Scientist: The target is an endonuclease, or one domain of it: MTRINVVPPSELHDKHLLAEYRELPRVFGASKKWHARGGRVRDLPKTYRLGKGHVLFFYDKLQFCFSRQMAIYKECKRRGFNVQYAPSHDLIGWAPNYLLGNYLPTRAALRINRQRIRERLATMKA

The starting minibinder is: DKFIEKIWNIMNAIIMASEKELLELFDEFDDALAKKLGKKLSPTILAELMEEFWDLVDEHEENGMTFEEFEKIALKVLKEYQ

Where do they meet?

Colleague: At a largely basic surface. Binder helix 1 hydrogen-bonds through its backbone to target R26, helix 2 pairs acidic residues with target K33 and R37, and helix 3 lies against target R3, W34, K52, V55, L56 and Y59. All structures and outcomes here are computed predictions, untested by experiment.

Scientist: Is the I15M+E48P+D58S variant likely to gain or lose affinity?

Colleague: It is predicted to lose a great deal. In the parent sequence, I15's backbone hydrogen-bonds to target R26, E48 rests on target K52, and D58 pairs with target R3. The variant has no reliable placement. Proline may disrupt helix 3, but the edits are not separated here.

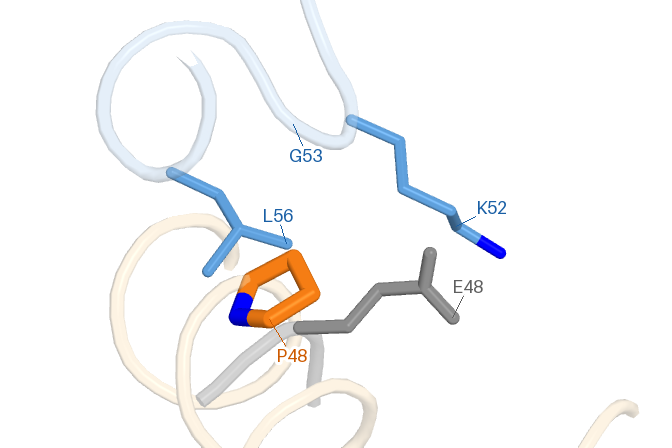
E48P near target K52, G53 and L56, with the old side chain gray, the new one orange and target residues blue. The close-ups each come from a single predicted structure, whose polar contacts are dashed; only those that persist from model to model count as bonds in the text.

Scientist: Can I order D27K without worrying about losing binding?

Colleague: No, predicted binding drops sharply. Binder D27, on helix 2, forms salt bridges with target K33 and R37. Lysine presumably turns that attraction into repulsion, and no convincing complex emerges.

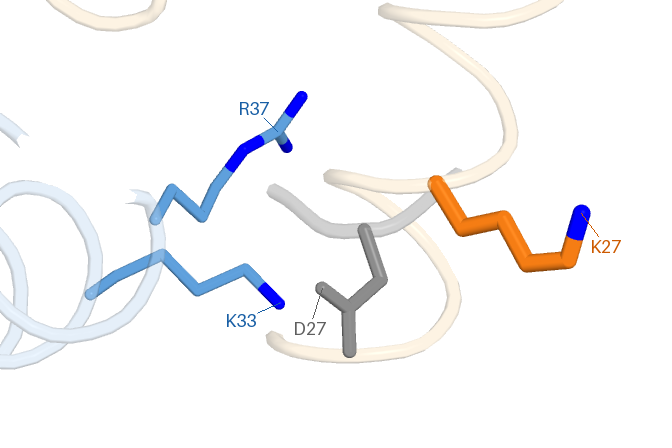
D27K beside target K33 and R37.

Scientist: Does P43K enhance binding?

Colleague: No, it greatly reduces predicted binding. Binder P43, early in helix 3, nestles against target R37, G38 and G39. With lysine, the docking becomes uncertain. A long, positive side chain probably fits poorly where a compact ring sits beside an arginine.

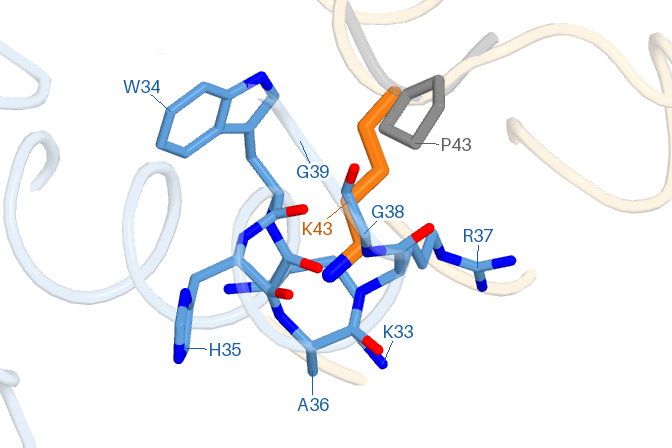
P43K overlaid on the parent pose, near target W34, R37, G38 and G39.

Scientist: Is A47K+E48K+D55N bad news for binding?

Colleague: Yes, very bad, by prediction. On the parent's helix 3, A47 touches target Y59, E48 touches target K52, and D55 pairs with target R3. The variant cannot be placed with confidence. Adding lysines and removing acids opposite a basic surface is a plausible cause, though no single edit can be blamed.

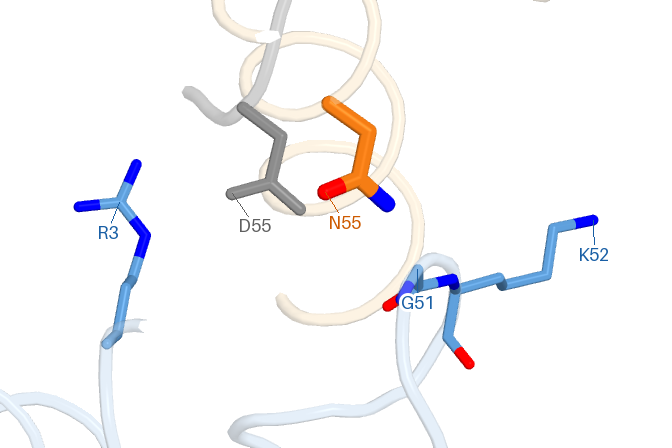
D55N overlaid on the parent pose, with target R3, G51 and K52.

Scientist: Should I14V gain or lose affinity?

Colleague: Likely neither; predicted affinity holds, and the parent sequence stays. Binder I14, in helix 1, hydrogen-bonds through its backbone to target R26, whereas the smaller valine only grazes it. That bond seems dispensable in this pose.

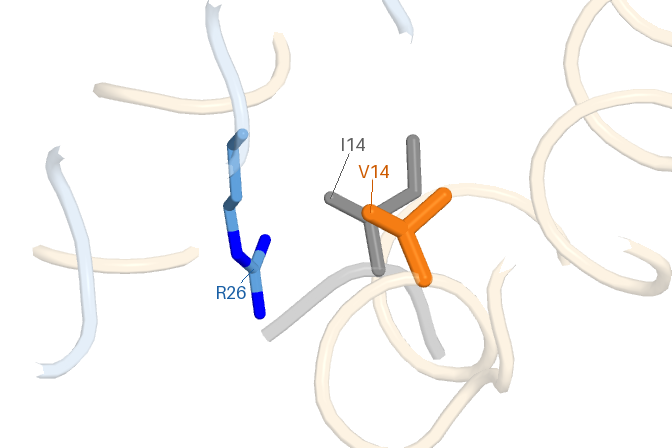
I14V beside target R26.

Scientist: Can I order D58S alone without losing binding?

Colleague: Yes, binding is predicted to improve, and this becomes the parent sequence. Binder D58, in helix 3, pairs with target R3 but also sits near the acidic target E23. Serine merely brushes target M1. Relief from repulsion may outweigh both the lost salt bridge and binder E51's lost contacts with target G53 and H54.

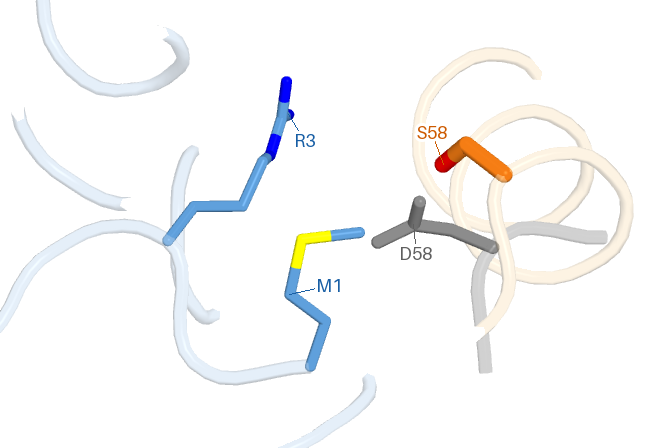
D58S with target M1 and R3.

Scientist: Does E61D enhance binding?

Colleague: No, predicted binding is essentially unaltered, so it is not kept. Neither acid at this helix 3 position makes a lasting target contact, and the charge is unchanged.

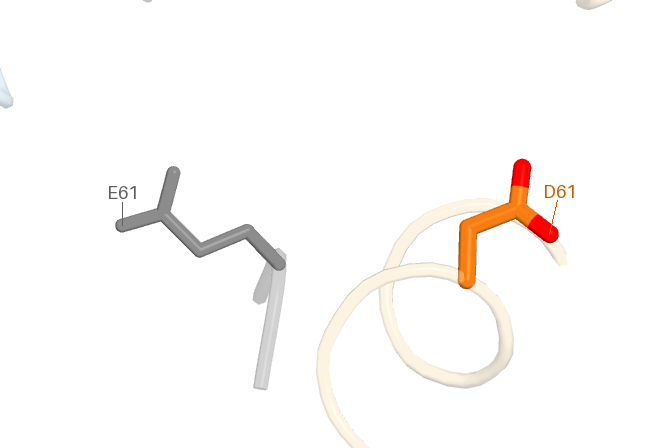
E61D, with the parent overlaid on the new pose and no target residue close enough to draw.

Scientist: Is E48Y bad news?

Colleague: Neither good nor bad in the prediction, and E48 stays. Tyrosine keeps the glutamate's packing against target K52 and L56 and adds target G53. Contacts appear elsewhere, including binder A47 against target L56, but binder E52 and E80 lose their salt bridges to target K52. The gains and losses may cancel.

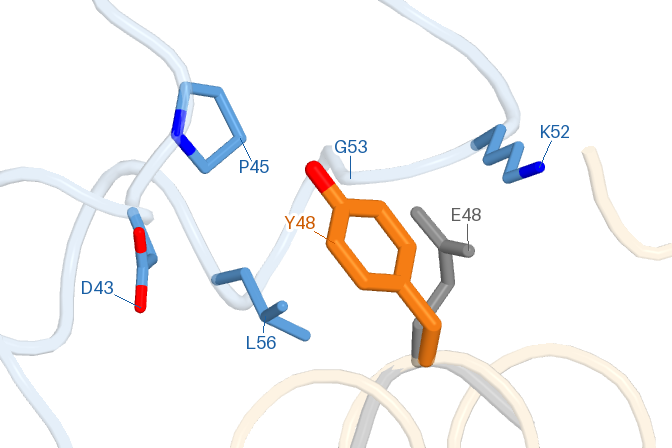
E48Y among target D43, P45, K52, G53 and L56.

Scientist: Is L22I likely to gain or lose affinity?

Colleague: Predicted affinity holds, and the parent sequence stands. At this helix 2 position, both isomers only skim target R26. Binder E51 picks up packing against target L56, with no evident benefit.

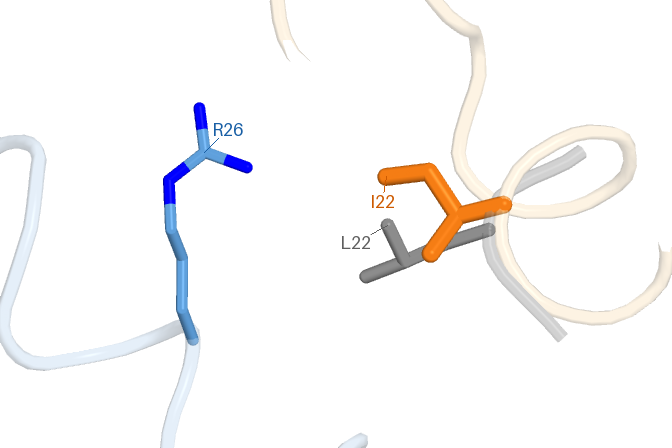
L22I beside target R26.

Scientist: Can I order F26Y without risking binding?

Colleague: Yes, predicted binding improves greatly, making this the parent sequence. Binder F26, on helix 2, lies against target G29, A30 and K33. Tyrosine instead hydrogen-bonds to the backbone of target R22 and rests on target R26. The binder shifts: its I14 and A17 backbones bond to target R22, and its E19 to target Y21, while its D30 leaves target R37. The added hydroxyl seems to anchor this new arrangement.

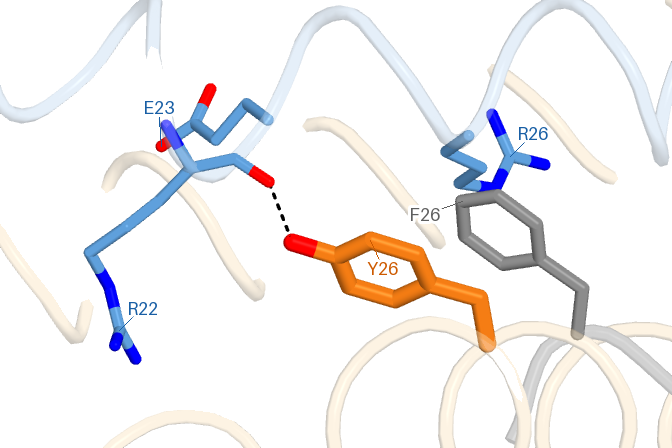
F26Y with target R22, E23 and R26, the parent overlaid on the new pose.

Scientist: Does W54F enhance binding?

Colleague: No, it reduces predicted binding. Binder W54, on helix 3, leans on target R26. Phenylalanine touches target R3 as well, but the binder moves, losing its hydrogen bonds from I14 and A17 to target R22 and from E19 to target Y21. With these neighbors, the smaller ring apparently supports the pose less well.

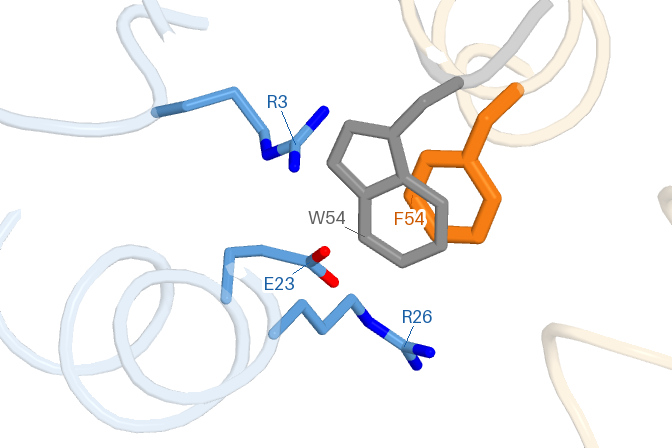
W54F with target R3, E23 and R26.

Scientist: Is W54Y bad news?

Colleague: Yes, predicted binding falls, so W54 stays. Where tryptophan contacts only target R26, tyrosine reaches target R3, E23 and R26, hydrogen-bonding to the latter two. Yet the binder shifts and gives up the same bonds to target R22 and Y21. The local gains probably cannot repay that loss.

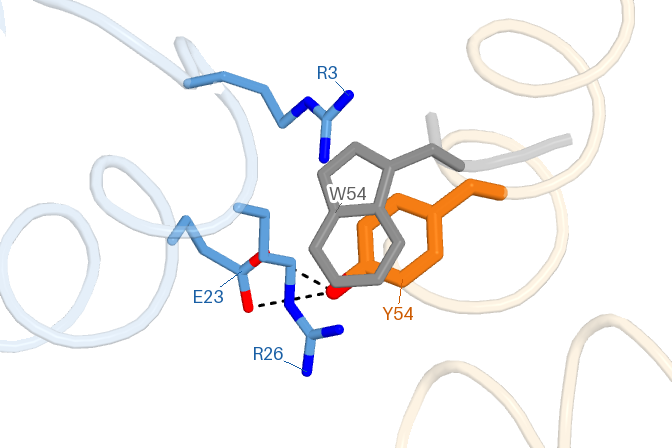
W54Y with target R3, E23 and R26.

Scientist: Will M50Q+E51N+W54F gain or lose affinity?

Colleague: It is predicted to gain, and becomes the parent sequence. All three sit in helix 3. Position 50 stays in faint contact with target R26 and R37. N51 replaces E51's salt bridge to target R26 with a hydrogen bond, keeping target Y59 and V55 but releasing L56. F54 covers target E23 as well as R26. Binder A47 also gains target W34, and binder E48 bonds to target G53's backbone. Since W54F alone is unfavorable, its effect seems to be altered or outweighed by its neighbors.

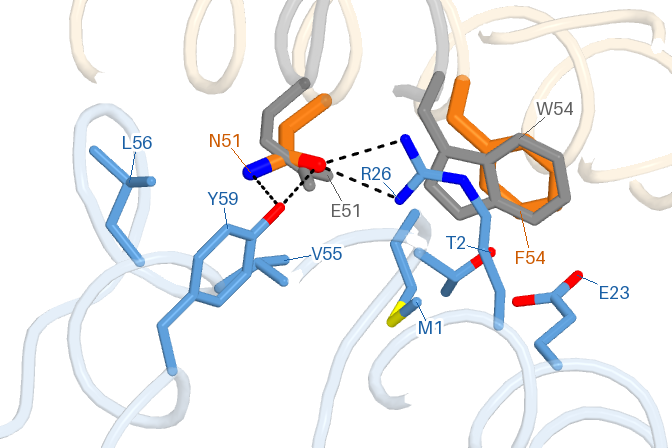
E51N and W54F with target E23, R26, V55, L56 and Y59.

Scientist: Can I order E19L+L46E+F54E without losing binding?

Colleague: No, predicted binding falls steeply. Binder E19, early in helix 2, hydrogen-bonds to target Y21 and the Q84 backbone and lies against target V83 and Y85; leucine only brushes target G29 and L91. E46 trades packing for a salt bridge with target R37, and E54 replaces the ring with salt bridges to target R3 and R26. But the pose moves, shedding contacts with target R22. Charge pairing alone appears insufficient.

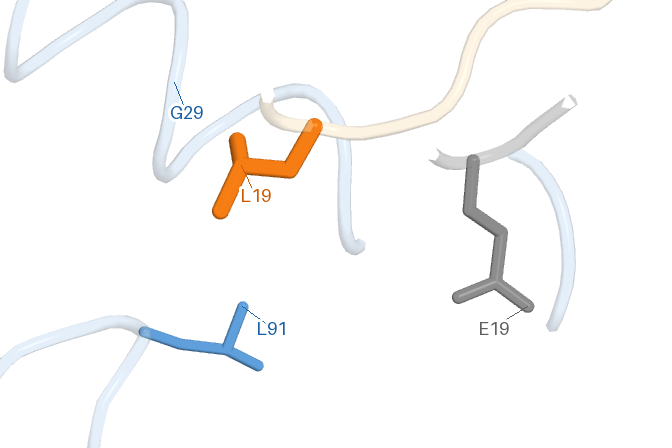
E19L with target G29 and L91, the parent overlaid on the new pose.

Scientist: Does I45K+F54Y+S58D enhance binding?

Colleague: No, predicted binding is about the same, and the parent sequence stays. Position 45 makes no stable contact either way, and Y54 packs like F54 against target E23 and R26. D58 exchanges serine's hydrogen bonds to target T2 and E23 for a salt bridge with target R3, again placing an acid near target E23. Aspartate is tolerated in this combination, so serine's advantage may depend on context.

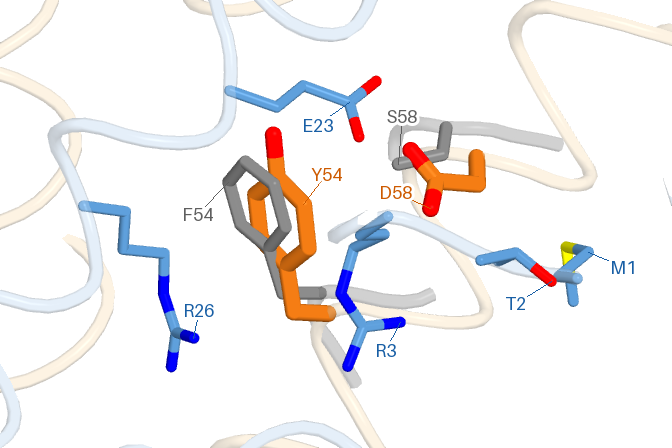
S58D and F54Y with target M1, T2, R3, E23 and R26.

Scientist: Is L46V bad news?

Colleague: Yes, the predicted loss is large. Both side chains reach from helix 3 to target R37, but with valine the binder shifts. Its D30 pairs with target K33 and R37, while its I14, A17 and E19 lose their bonds to target R22 and Y21. The local contact does not explain this; leucine's longer reach or stronger helix preference might.

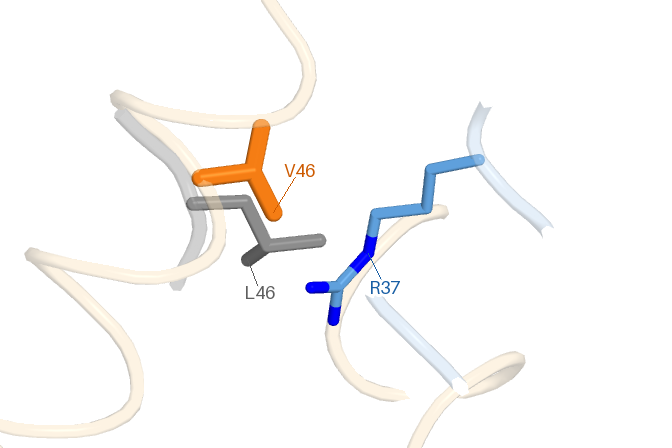
L46V beside target R37.

Scientist: Is Y26F likely to gain or lose affinity?

Colleague: It is predicted to lose heavily. Without the hydroxyl, the bond to target R22's backbone disappears and the ring returns to target G29, A30 and K33. Binder I14, A17 and E19 lose their hydrogen bonds too, which supports the idea of tyrosine as an anchor.

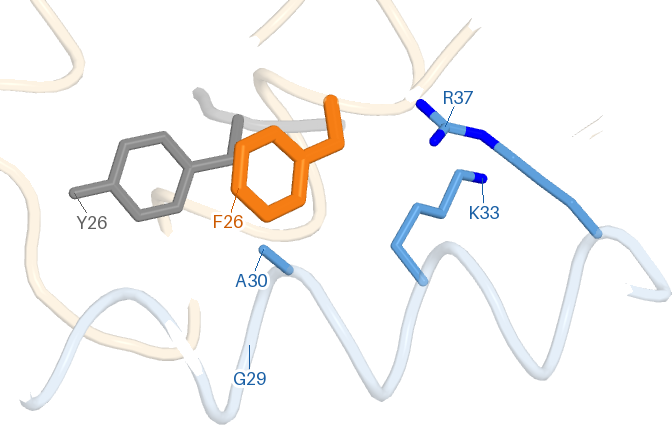
Y26F with target G29, A30, K33 and R37, the parent overlaid on the new pose.

Scientist: Can I order E19K+K20L+E61L without worrying about binding?

Colleague: No, predicted binding is far weaker. K19 abandons E19's hold on target Y21 and the V83 to Y85 loop, barely reaching target L91. L20 loses K20's packing against target Y85, and L61 loses the salt bridge that E61 now makes with target R22. The pose shifts, and any of these losses could contribute.

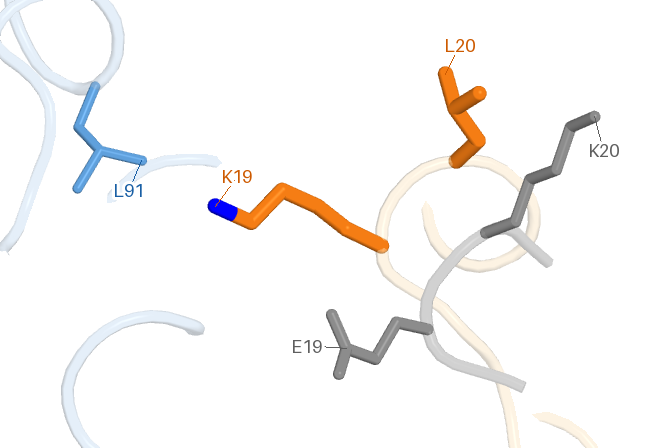
E19K and K20L with target L91, the parent overlaid on the new pose.

Scientist: Which design is best overall?

Colleague: The one carrying F26Y+M50Q+E51N+W54F+D58S, with a confidently modelled interface and far better predicted binding than the start: DKFIEKIWNIMNAIIMASEKELLELYDEFDDALAKKLGKKLSPTILAELQNEFFDLVSEHEENGMTFEEFEKIALKVLKEYQ

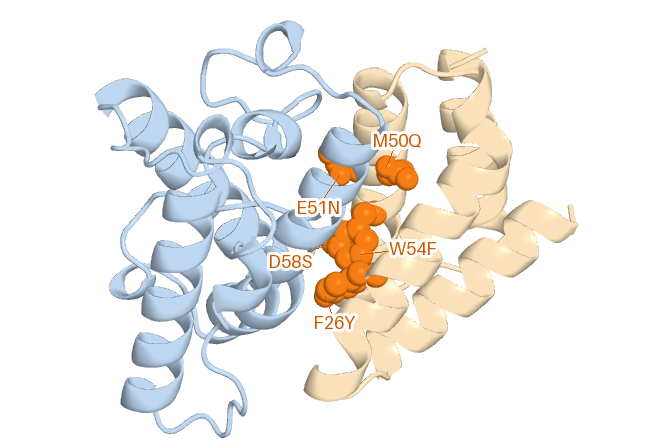
The final complex, with the target pale blue, the binder pale orange and side chains that differ from the start as orange spheres.

Scientist: What does this target want from a binder?

Colleague: The predictions most clearly favor tyrosine at binder position 26, bonded to target R22's backbone. That pose also has the binder's I14 and A17 backbones engaging target R22, and binder E19 holding target Y21 and Q84. Acids on helix 2 suit the basic surface, especially D27 facing target K33.

On helix 3, they favor proline at 43 and leucine at 46 against target R37, an aromatic ring at 54 against target R26, with phenylalanine accompanied by Q50 and N51, and, less strictly, a small neutral residue at 58.

They argue against lysine at 27 or 43, valine at 46 and phenylalanine at 26. On the weaker evidence of combined edits, they also discourage proline within helix 3, lysines at 47 and 48, and replacing E19. Above all, they disfavor edits that gain local contacts at the cost of the hydrogen bonds to target R22 and Y21.